# Side-chain substitutions in a minibinder against an AIM24 family protein

The surface covered by the binder is formed mostly by strands and their connecting loops, and it mixes exposed aromatic rings with polar and charged groups. It belongs to an AIM24 family protein from Bacteroidota, possibly a single domain of that protein. The binder is a helical chain of 84 residues. All structures here are models, and every verdict on binding is a prediction from a modeled interface rather than a measurement.

Target sequence: MATITLEALGAETGTFLSHAFDKVWLQNGVQGEGEMFILQQLPNQRVALACLGAETGKFLSHAFGNVGLQNGIQGEGEEWIMIDHGSGNVSFNCAGAEVGKTLSHAFGNVGLQNGYQGLGELWAMANV

Starting binder: NNFEPKTPEGRKALDDLQEEKRLWERLAASEDEDEQEDLMDEAFDLGIKLHFMRDDLSEEDRAELEKKAEAFREFNEVWAARFQ

The predicted pose of the binder on its target:
């Protein structure tokens, strides 16, 4: 399992996927464990993103069509399909009910985008 | 004085973005834990709503909203201090 950070590209460049207060947002820079995830490999070429720090035990989730945190991996709502775009850049497609949607950053916020549209769905992944 | 939305959806999105900024400013100034929780929930709900509107917005309105949102990014530094 690798400990990673995820930097938004495009309009939100310089901000990082972050977790705190049972929420997910974009944080300026890596300030601590709130911007760190453990990348867990799952069967069928899926991954999970486990929070570190105060949200330890929670996973990035796309349940109910939005991006949030879920206690444990409860089902496909916490499963993602990571696509390698080269040069350390990745995107994350939803599995399960939200298939066809991609982890996205827009308007300074985190959410789900129908399909892969461009830089708003692209993240620079770095090992900690 | 800046961005003039081309559509009703663009107007709604701009209004929601501006309200989200006001909520974050109120949250940063609050010393009341119950108020902080309520403001945080409301601000995050608006962020989620804005993201759902993305597909309904014109390319021009999306670009202008990103510019407006960029001006709000200094707020993220306030949040960083609260997590230290």
């Amino acid at each position: 399992m690798a400990t990673i950070t995820l930097e938004a590209l495009g309009a939100e460049t310089g901000t990082f996927l972050s977790h705190a207060f049972d929420k997910v947002w974009l944080q300026n820079g890596v300030q601590g464990e709130g911007e760190m995830f453990i990348l867990q490999q799952l069967p069928n070429q899926r991954v999970a993103l486990a929070c570190l720090g105060a949200e330890t035990g929670k996973f990035l989730s796309h349940a109910f069509g939005n991006v949030g945190l879920q206690n444990g991996i409860q089902g496909e709502g916490e499963e993602w399909i990571m696509i390698d775009h080269g040069s350390g850049n990745v995107s994350f497609n939803c599995a399960g009910a939200e298939v066809g949607k991609t982890l996205s950053h827009a308007f300074g916020n985190v959410g789900l985008q129908n399909g892969y549209q461009g830089l708003g769905e692209l993240w620079a992944m770095a090992n900690v | 004085n800046n961005f003039e939305p081309k559509t009703p959806e663009g107007r709604k999105a701009l209004d929601d973005l501006q309200e989200e900024k006001r909520l974050w400013e109120r949250l940063a100034a609050s010393e009341d834990e119950d108020e902080q929780e309520d403001l945080m929930d409301e601000a995050f709900d608006l962020g989620i709503k804005l993201h759902f509107m993305r597909d309904d917005l014109s390319e021009e309105d999306r670009a202008e909203l990103e510019k407006k949102a960029e001006a709000f990014r200094e707020f993220n530094e306030v949040w960083a201090a609260r997590f230290q």

Each mutant is made from, and compared with, the best design so far, called the current lead. Substitutions are always in the binder.

## 1. Glu20 to Gln and His51 to Met

Computed against the starting design, Glu20 to Gln with His51 to Met is positive for binding. Gln20, in helix 1, preserves a hydrogen bond to target Asn109. Met51, in helix 2, gives up histidine's hydrogen bond to target Ser104 but extends its packing from Ser104, Ala106 and Gly111 to His105, Asn109 and Val110. A flexible, nonpolar chain may fit these strands better, although neither substitution is tested alone. This mutant becomes the current lead.

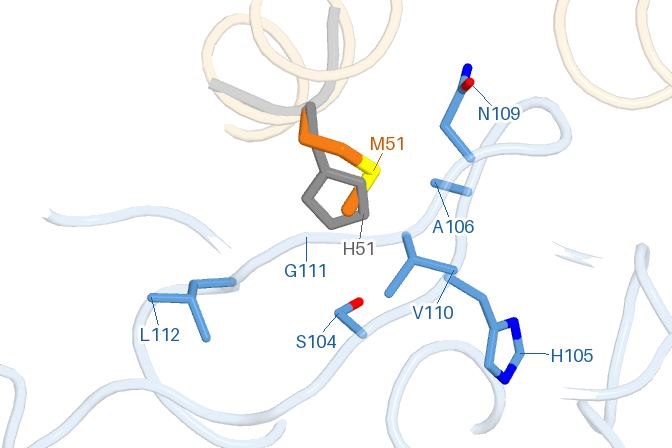
His51 to Met near target Ser104, Ala106 and Gly111, with the old side chain gray, the new one orange and target residues blue. Here and below, any dashes link polar atoms that lie close in one sampled model; the text goes by what most predictions agree on, which may be fewer bonds.

## 2. Arg54 to Phe

Swapped into the current lead, Arg54 to Phe leaves predicted binding essentially unchanged. This helix 2 arginine hydrogen-bonds to target Ser104 and Gln113 and forms a salt bridge with Glu121. Phenylalanine loses these links but retains packing against target Ala106, Phe107 and Gln113 and adds Gln117, which may compensate. Arg54 stays.

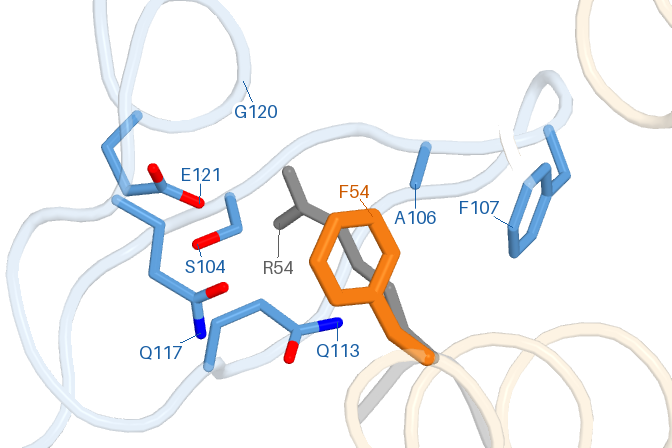
Arg54 to Phe among target Phe107, Gln113, Gln117 and Glu121.

## 3. Gly47 to Lys

Gly47 to Lys is a large predicted loss for binding. The helix 2 glycine only grazes target Asn109, and the mutant has no reliable docked arrangement. There is probably too little room for a long, charged side chain, and glycine is retained.

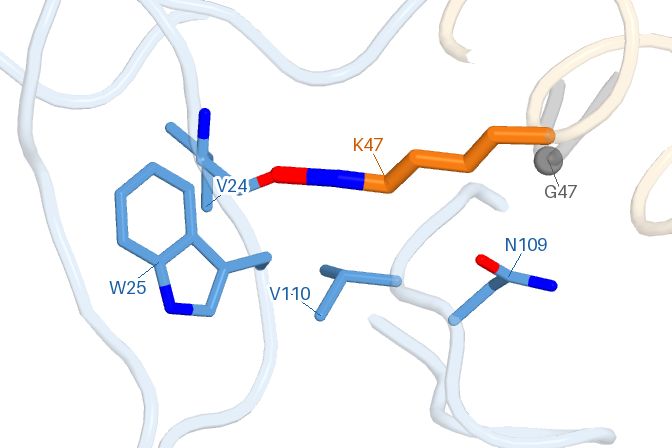
Gly47 to Lys near target Trp25, Asn109 and Val110.

## 4. Glu66 to Asp

Relative to the current lead, Glu66 to Asp is computed to be flat for binding. Both acids, in helix 3, hydrogen-bond to the backbone of target Phe107 and lie near the like charge of Glu12. The shorter one loses contact with target Ala106, apparently at little cost. Glu66 stays.

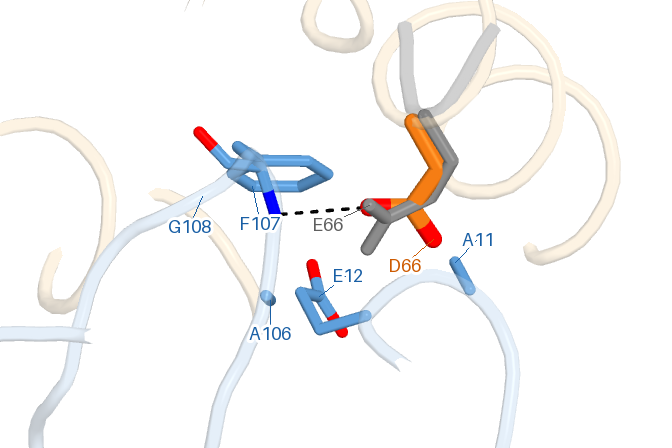
Glu66 to Asp beside target Glu12, Ala106 and Phe107.

## 5. Gln20 to Ser and Gln84 to Glu

Introduced together, Gln20 to Ser and Gln84 to Glu severely impair predicted binding. No dependable complex emerges. Serine may be too short to reach target Asn109, while Glu84 adds negative charge at the binder's C-terminus, which previously just brushed target Gln31. Either could be responsible, and both are discarded.

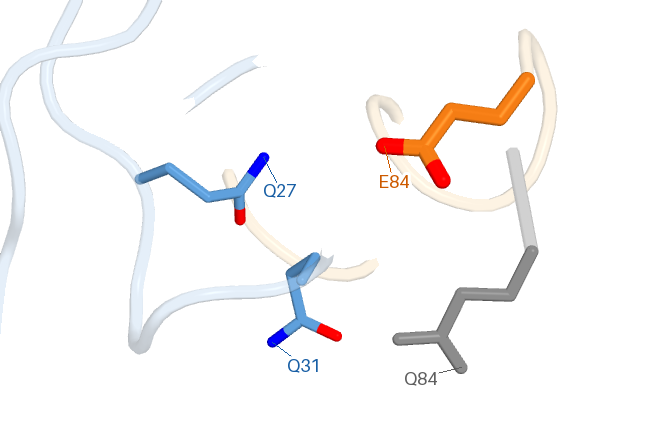
Gln84 to Glu near target Gln27 and Gln31, with the mutant overlaid on the earlier design's pose.

## 6. Asp55 to Pro and Arg73 to Glu

Asp55 to Pro with Arg73 to Glu is a predicted loss. Pro55 merely rests against target Gln113, where aspartate hydrogen-bonded to Gln113 and Asn114, and proline may distort helix 2. In helix 3, Glu73 keeps neither of arginine's contacts with target Thr15 and Asn28, perhaps because nearby Glu12 repels it. The effects cannot be separated, and the lead stands.

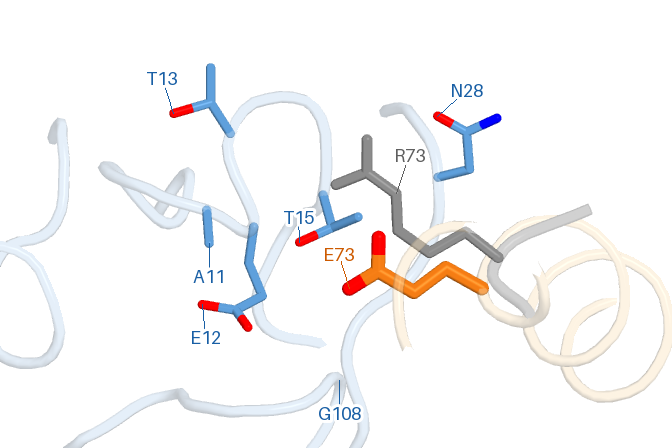
Arg73 to Glu near target Glu12, Thr15 and Asn28.

## 7. Ala69 to Tyr and Gln84 to Arg

Compared with the current lead, Ala69 to Tyr plus Gln84 to Arg makes little computed difference to binding. Tyr69, in helix 3, extends alanine's packing on target Phe107 to Glu12 and Gly108, and Arg84 forms a salt bridge with target Glu35. Binder Arg73, however, loses contact with target Thr15, possibly offsetting these additions. Neither substitution is kept.

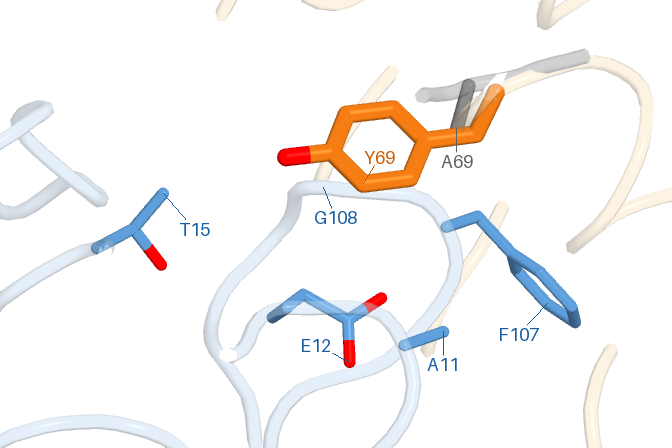
Ala69 to Tyr beside target Glu12, Phe107 and Gly108.

## 8. Glu77 to Gln

Placed in the current lead, Glu77 to Gln boosts predicted binding. The helix 3 glutamate only packs against target Asn28, whereas glutamine hydrogen-bonds to Gln27 and to the backbone of Leu26 and Asn28. An amide can donate as well as accept hydrogen bonds, which probably suits this strand's exposed backbone. Binder Leu50 also gains contact with target Phe107. Gln77 is carried forward.

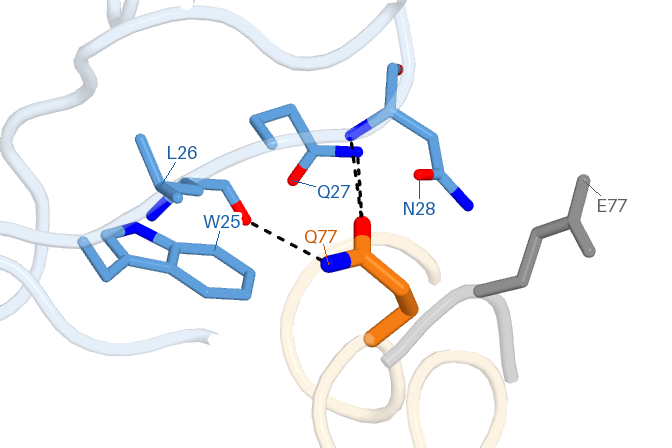
Glu77 to Gln along target Leu26, Gln27 and Asn28, with the old binder overlaid on the new pose.

## 9. Phe83 to Val

Phe83 to Val is predicted to be binding-neutral. Near the end of helix 3, valine loses the ring's contact with target Ala20 but still meets Phe21, suggesting that a smaller nonpolar group suffices. The lead retains Phe83.

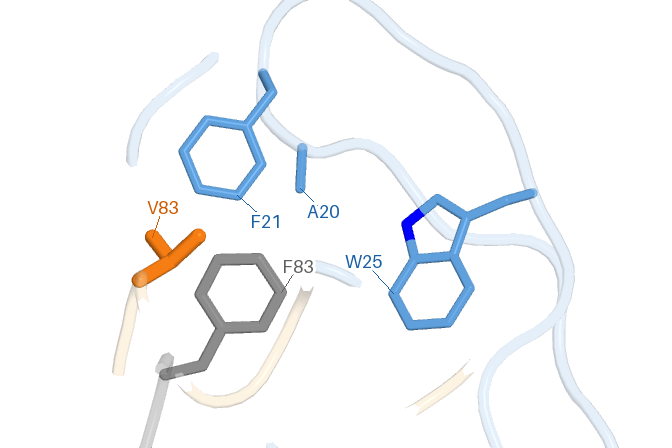
Phe83 to Val near target Ala20, Phe21 and Trp25.

## 10. Leu65 to Met

Against the current lead, Leu65 to Met is computed to be flat for binding. Both side chains are nonpolar, similar in size, and pack from helix 3 onto target Phe107. The lead is unchanged.

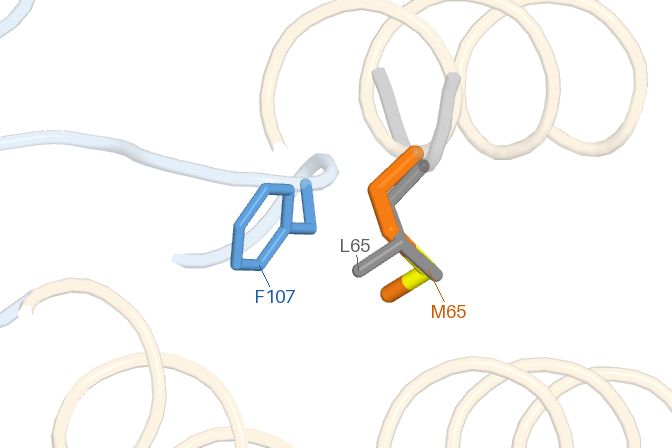
Leu65 to Met beside target Phe107.

## 11. Asp55 to Tyr

Swapped into the current lead, Asp55 to Tyr sharply weakens predicted binding. Tyrosine trades hydrogen bonds with target Gln113 and Asn114 for one with Glu121 and for packing on Gln113 and Gln117. Neighboring binder Arg54 loses its hold on target Gln113. The bulky ring may crowd this polar corner, although the contacts hardly explain so large a drop. Asp55 stays.

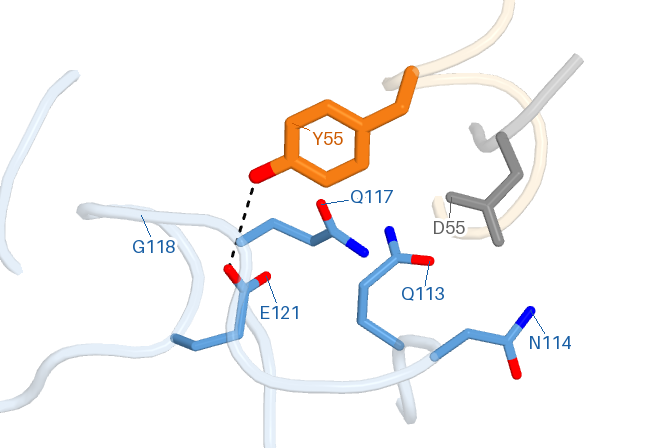
Asp55 to Tyr among target Gln113, Asn114, Gln117 and Glu121.

## 12. Leu65 to Met, Asn76 to Arg and Ala80 to Phe

The combination of Leu65 to Met, Asn76 to Arg and Ala80 to Phe is a predicted gain. Met65 continues to pack on target Phe107, while two helix 3 positions that scarcely reached the target now engage it. Arg76 forms a salt bridge with target Glu12 and touches Gly108, and Phe80 lies against target Trp25. Because Met65 was neutral alone, the added charge pairing and aromatic packing are the likelier causes, in unknown shares. All three enter the lead.

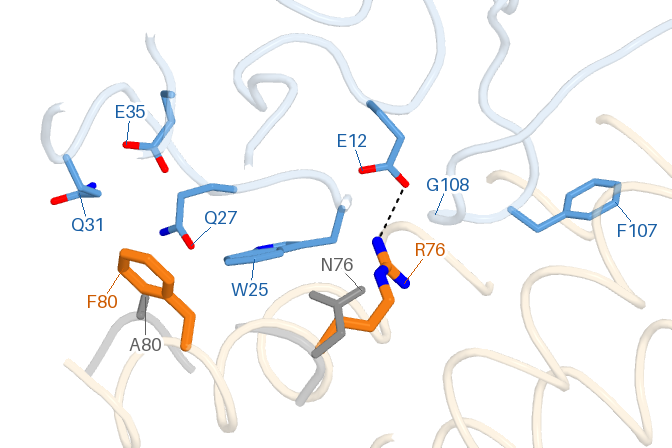
Ala80 to Phe and Asn76 to Arg near target Glu12, Trp25 and Gly108.

## 13. Arg73 to Asn

Computed against the current lead, Arg73 to Asn is negative for binding. In this lead, arginine forms a salt bridge with target Glu12, hydrogen-bonds to the Ala11 backbone and packs on Thr15. Asparagine offers only a hydrogen bond to target Asn28, presumably lacking the necessary reach and charge. Arg73 is retained.

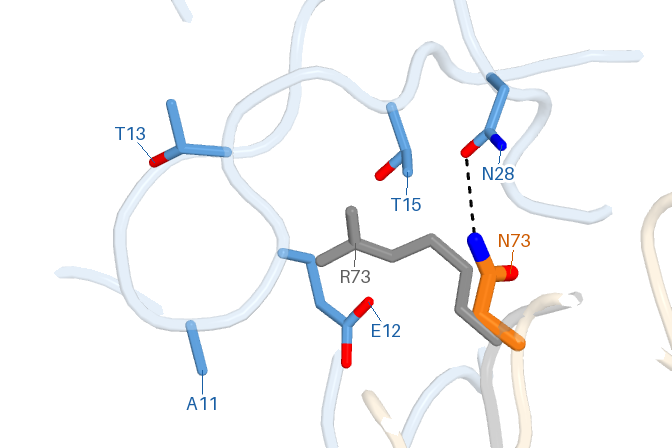
Arg73 to Asn near target Ala11, Glu12, Thr15 and Asn28.

## 14. Arg62 to Phe, Arg73 to Lys and Arg76 to Tyr

Made together, Arg62 to Phe, Arg73 to Lys and Arg76 to Tyr impair predicted binding. Phe62, in helix 3, packs on target Phe107, which arginine only skimmed. Lys73 preserves the salt bridge to target Glu12 but loses Ala11 and Thr15, and Tyr76 exchanges its own Glu12 bridge for packing on Trp25. A thinner network around the acidic loop may be the cause, but no substitution is isolated. None is kept.

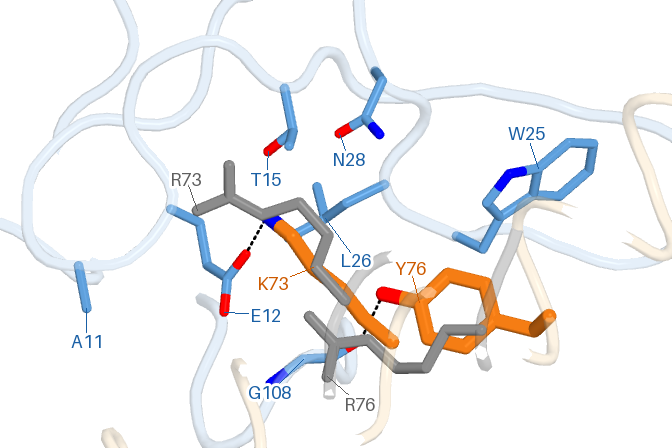
Arg73 to Lys and Arg76 to Tyr near target Ala11, Glu12, Thr15 and Trp25.

## 15. Phe83 to Val

Phe83 to Val is a predicted gain in the current lead. Phenylalanine here touches only target Phe21, while valine reaches both Phe21 and Trp25. Binder Arg54 and Asp55 also recover hydrogen bonds to target Gln113 that were lost in mutant 12. The same substitution was neutral earlier, so its value appears to depend on context, perhaps on Phe80 one helical turn away. Val83 is adopted.

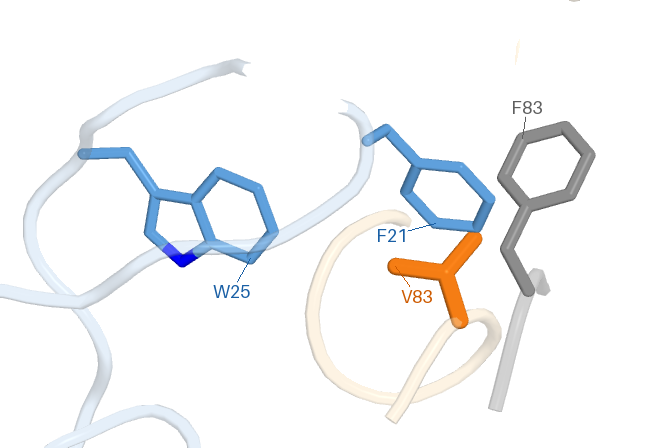
Phe83 to Val beside target Phe21 and Trp25.

## 16. Arg54 to Phe, Asp55 to Leu and Asp61 to Glu

Relative to the current lead, Arg54 to Phe, Asp55 to Leu and Asp61 to Glu are together computed to be flat for binding. Phe54 packs as in mutant 2, and Leu55 rests against target Asn114 and Gln117. Position 61, in helix 3, makes no lasting target contact either way. Nonpolar packing apparently replaces the polar links of positions 54 and 55, so lost hydrogen bonds alone are unlikely to explain the Tyr55 result. The lead stands.

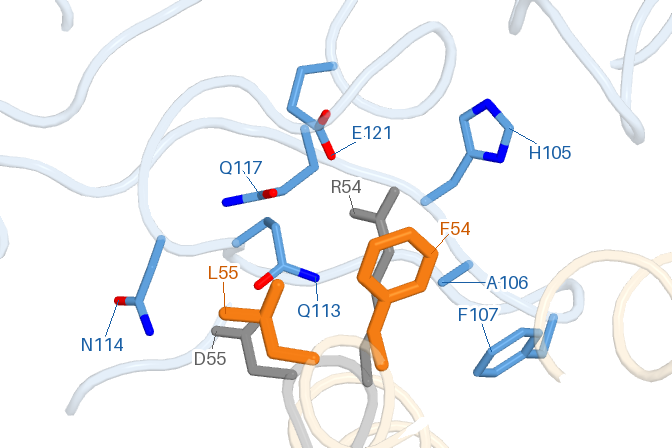
Arg54 to Phe and Asp55 to Leu near target Phe107, Gln113, Asn114 and Gln117.

## What the target favors

The best design is mutant 15, which carries Gln20, Met51, Met65, Arg76, Gln77, Phe80 and Val83. It is predicted to bind far better than the starting design, and its interface is modeled with confidence.

Final binder: NNFEPKTPEGRKALDDLQEQKRLWERLAASEDEDEQEDLMDEAFDLGIKLMFMRDDLSEEDRAEMEKKAEAFREFRQVWFARVQ

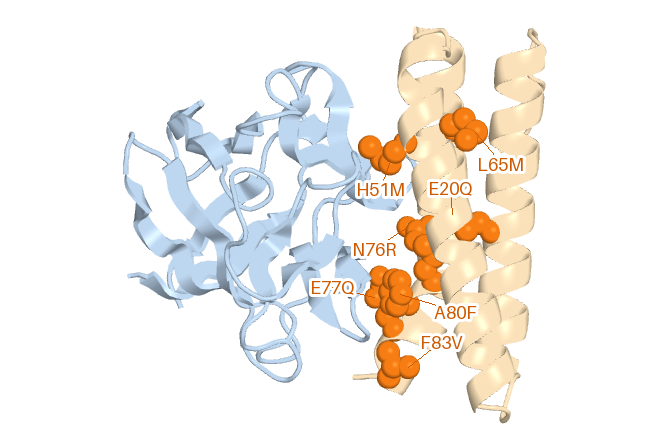
The final complex, with the target pale blue, the binder pale orange and side chains that differ from the start as orange spheres.

The predictions favor nonpolar cover for the target's exposed rings. Binder Leu50, Leu57, Met65 and Ala69 surround target Phe107, while binder Met40, Phe44, Phe80 and Val83 cover target Phe21 and Trp25. Binder Met51 lies across the target strands flanking Phe107.

Among polar contacts, the predictions favor arginines at binder positions 73 and 76, facing target Glu12, and an amide at 77 for the Leu26 to Asn28 strand. Binder Gln20 bonds to target Asn109, and either acid at binder position 66 reaches the Phe107 backbone. The salt bridge from binder Asp41 to target Lys23 persists but is untested. Positions 54 and 55 accept either the original charged pair or phenylalanine with leucine.

The models argue against lysine in place of Gly47, tyrosine at 55 and asparagine at 73. They also disfavor Ser20 with Glu84, Pro55 with Glu73, and the joint replacement of arginines 62, 73 and 76, although no single substitution can be blamed in those cases.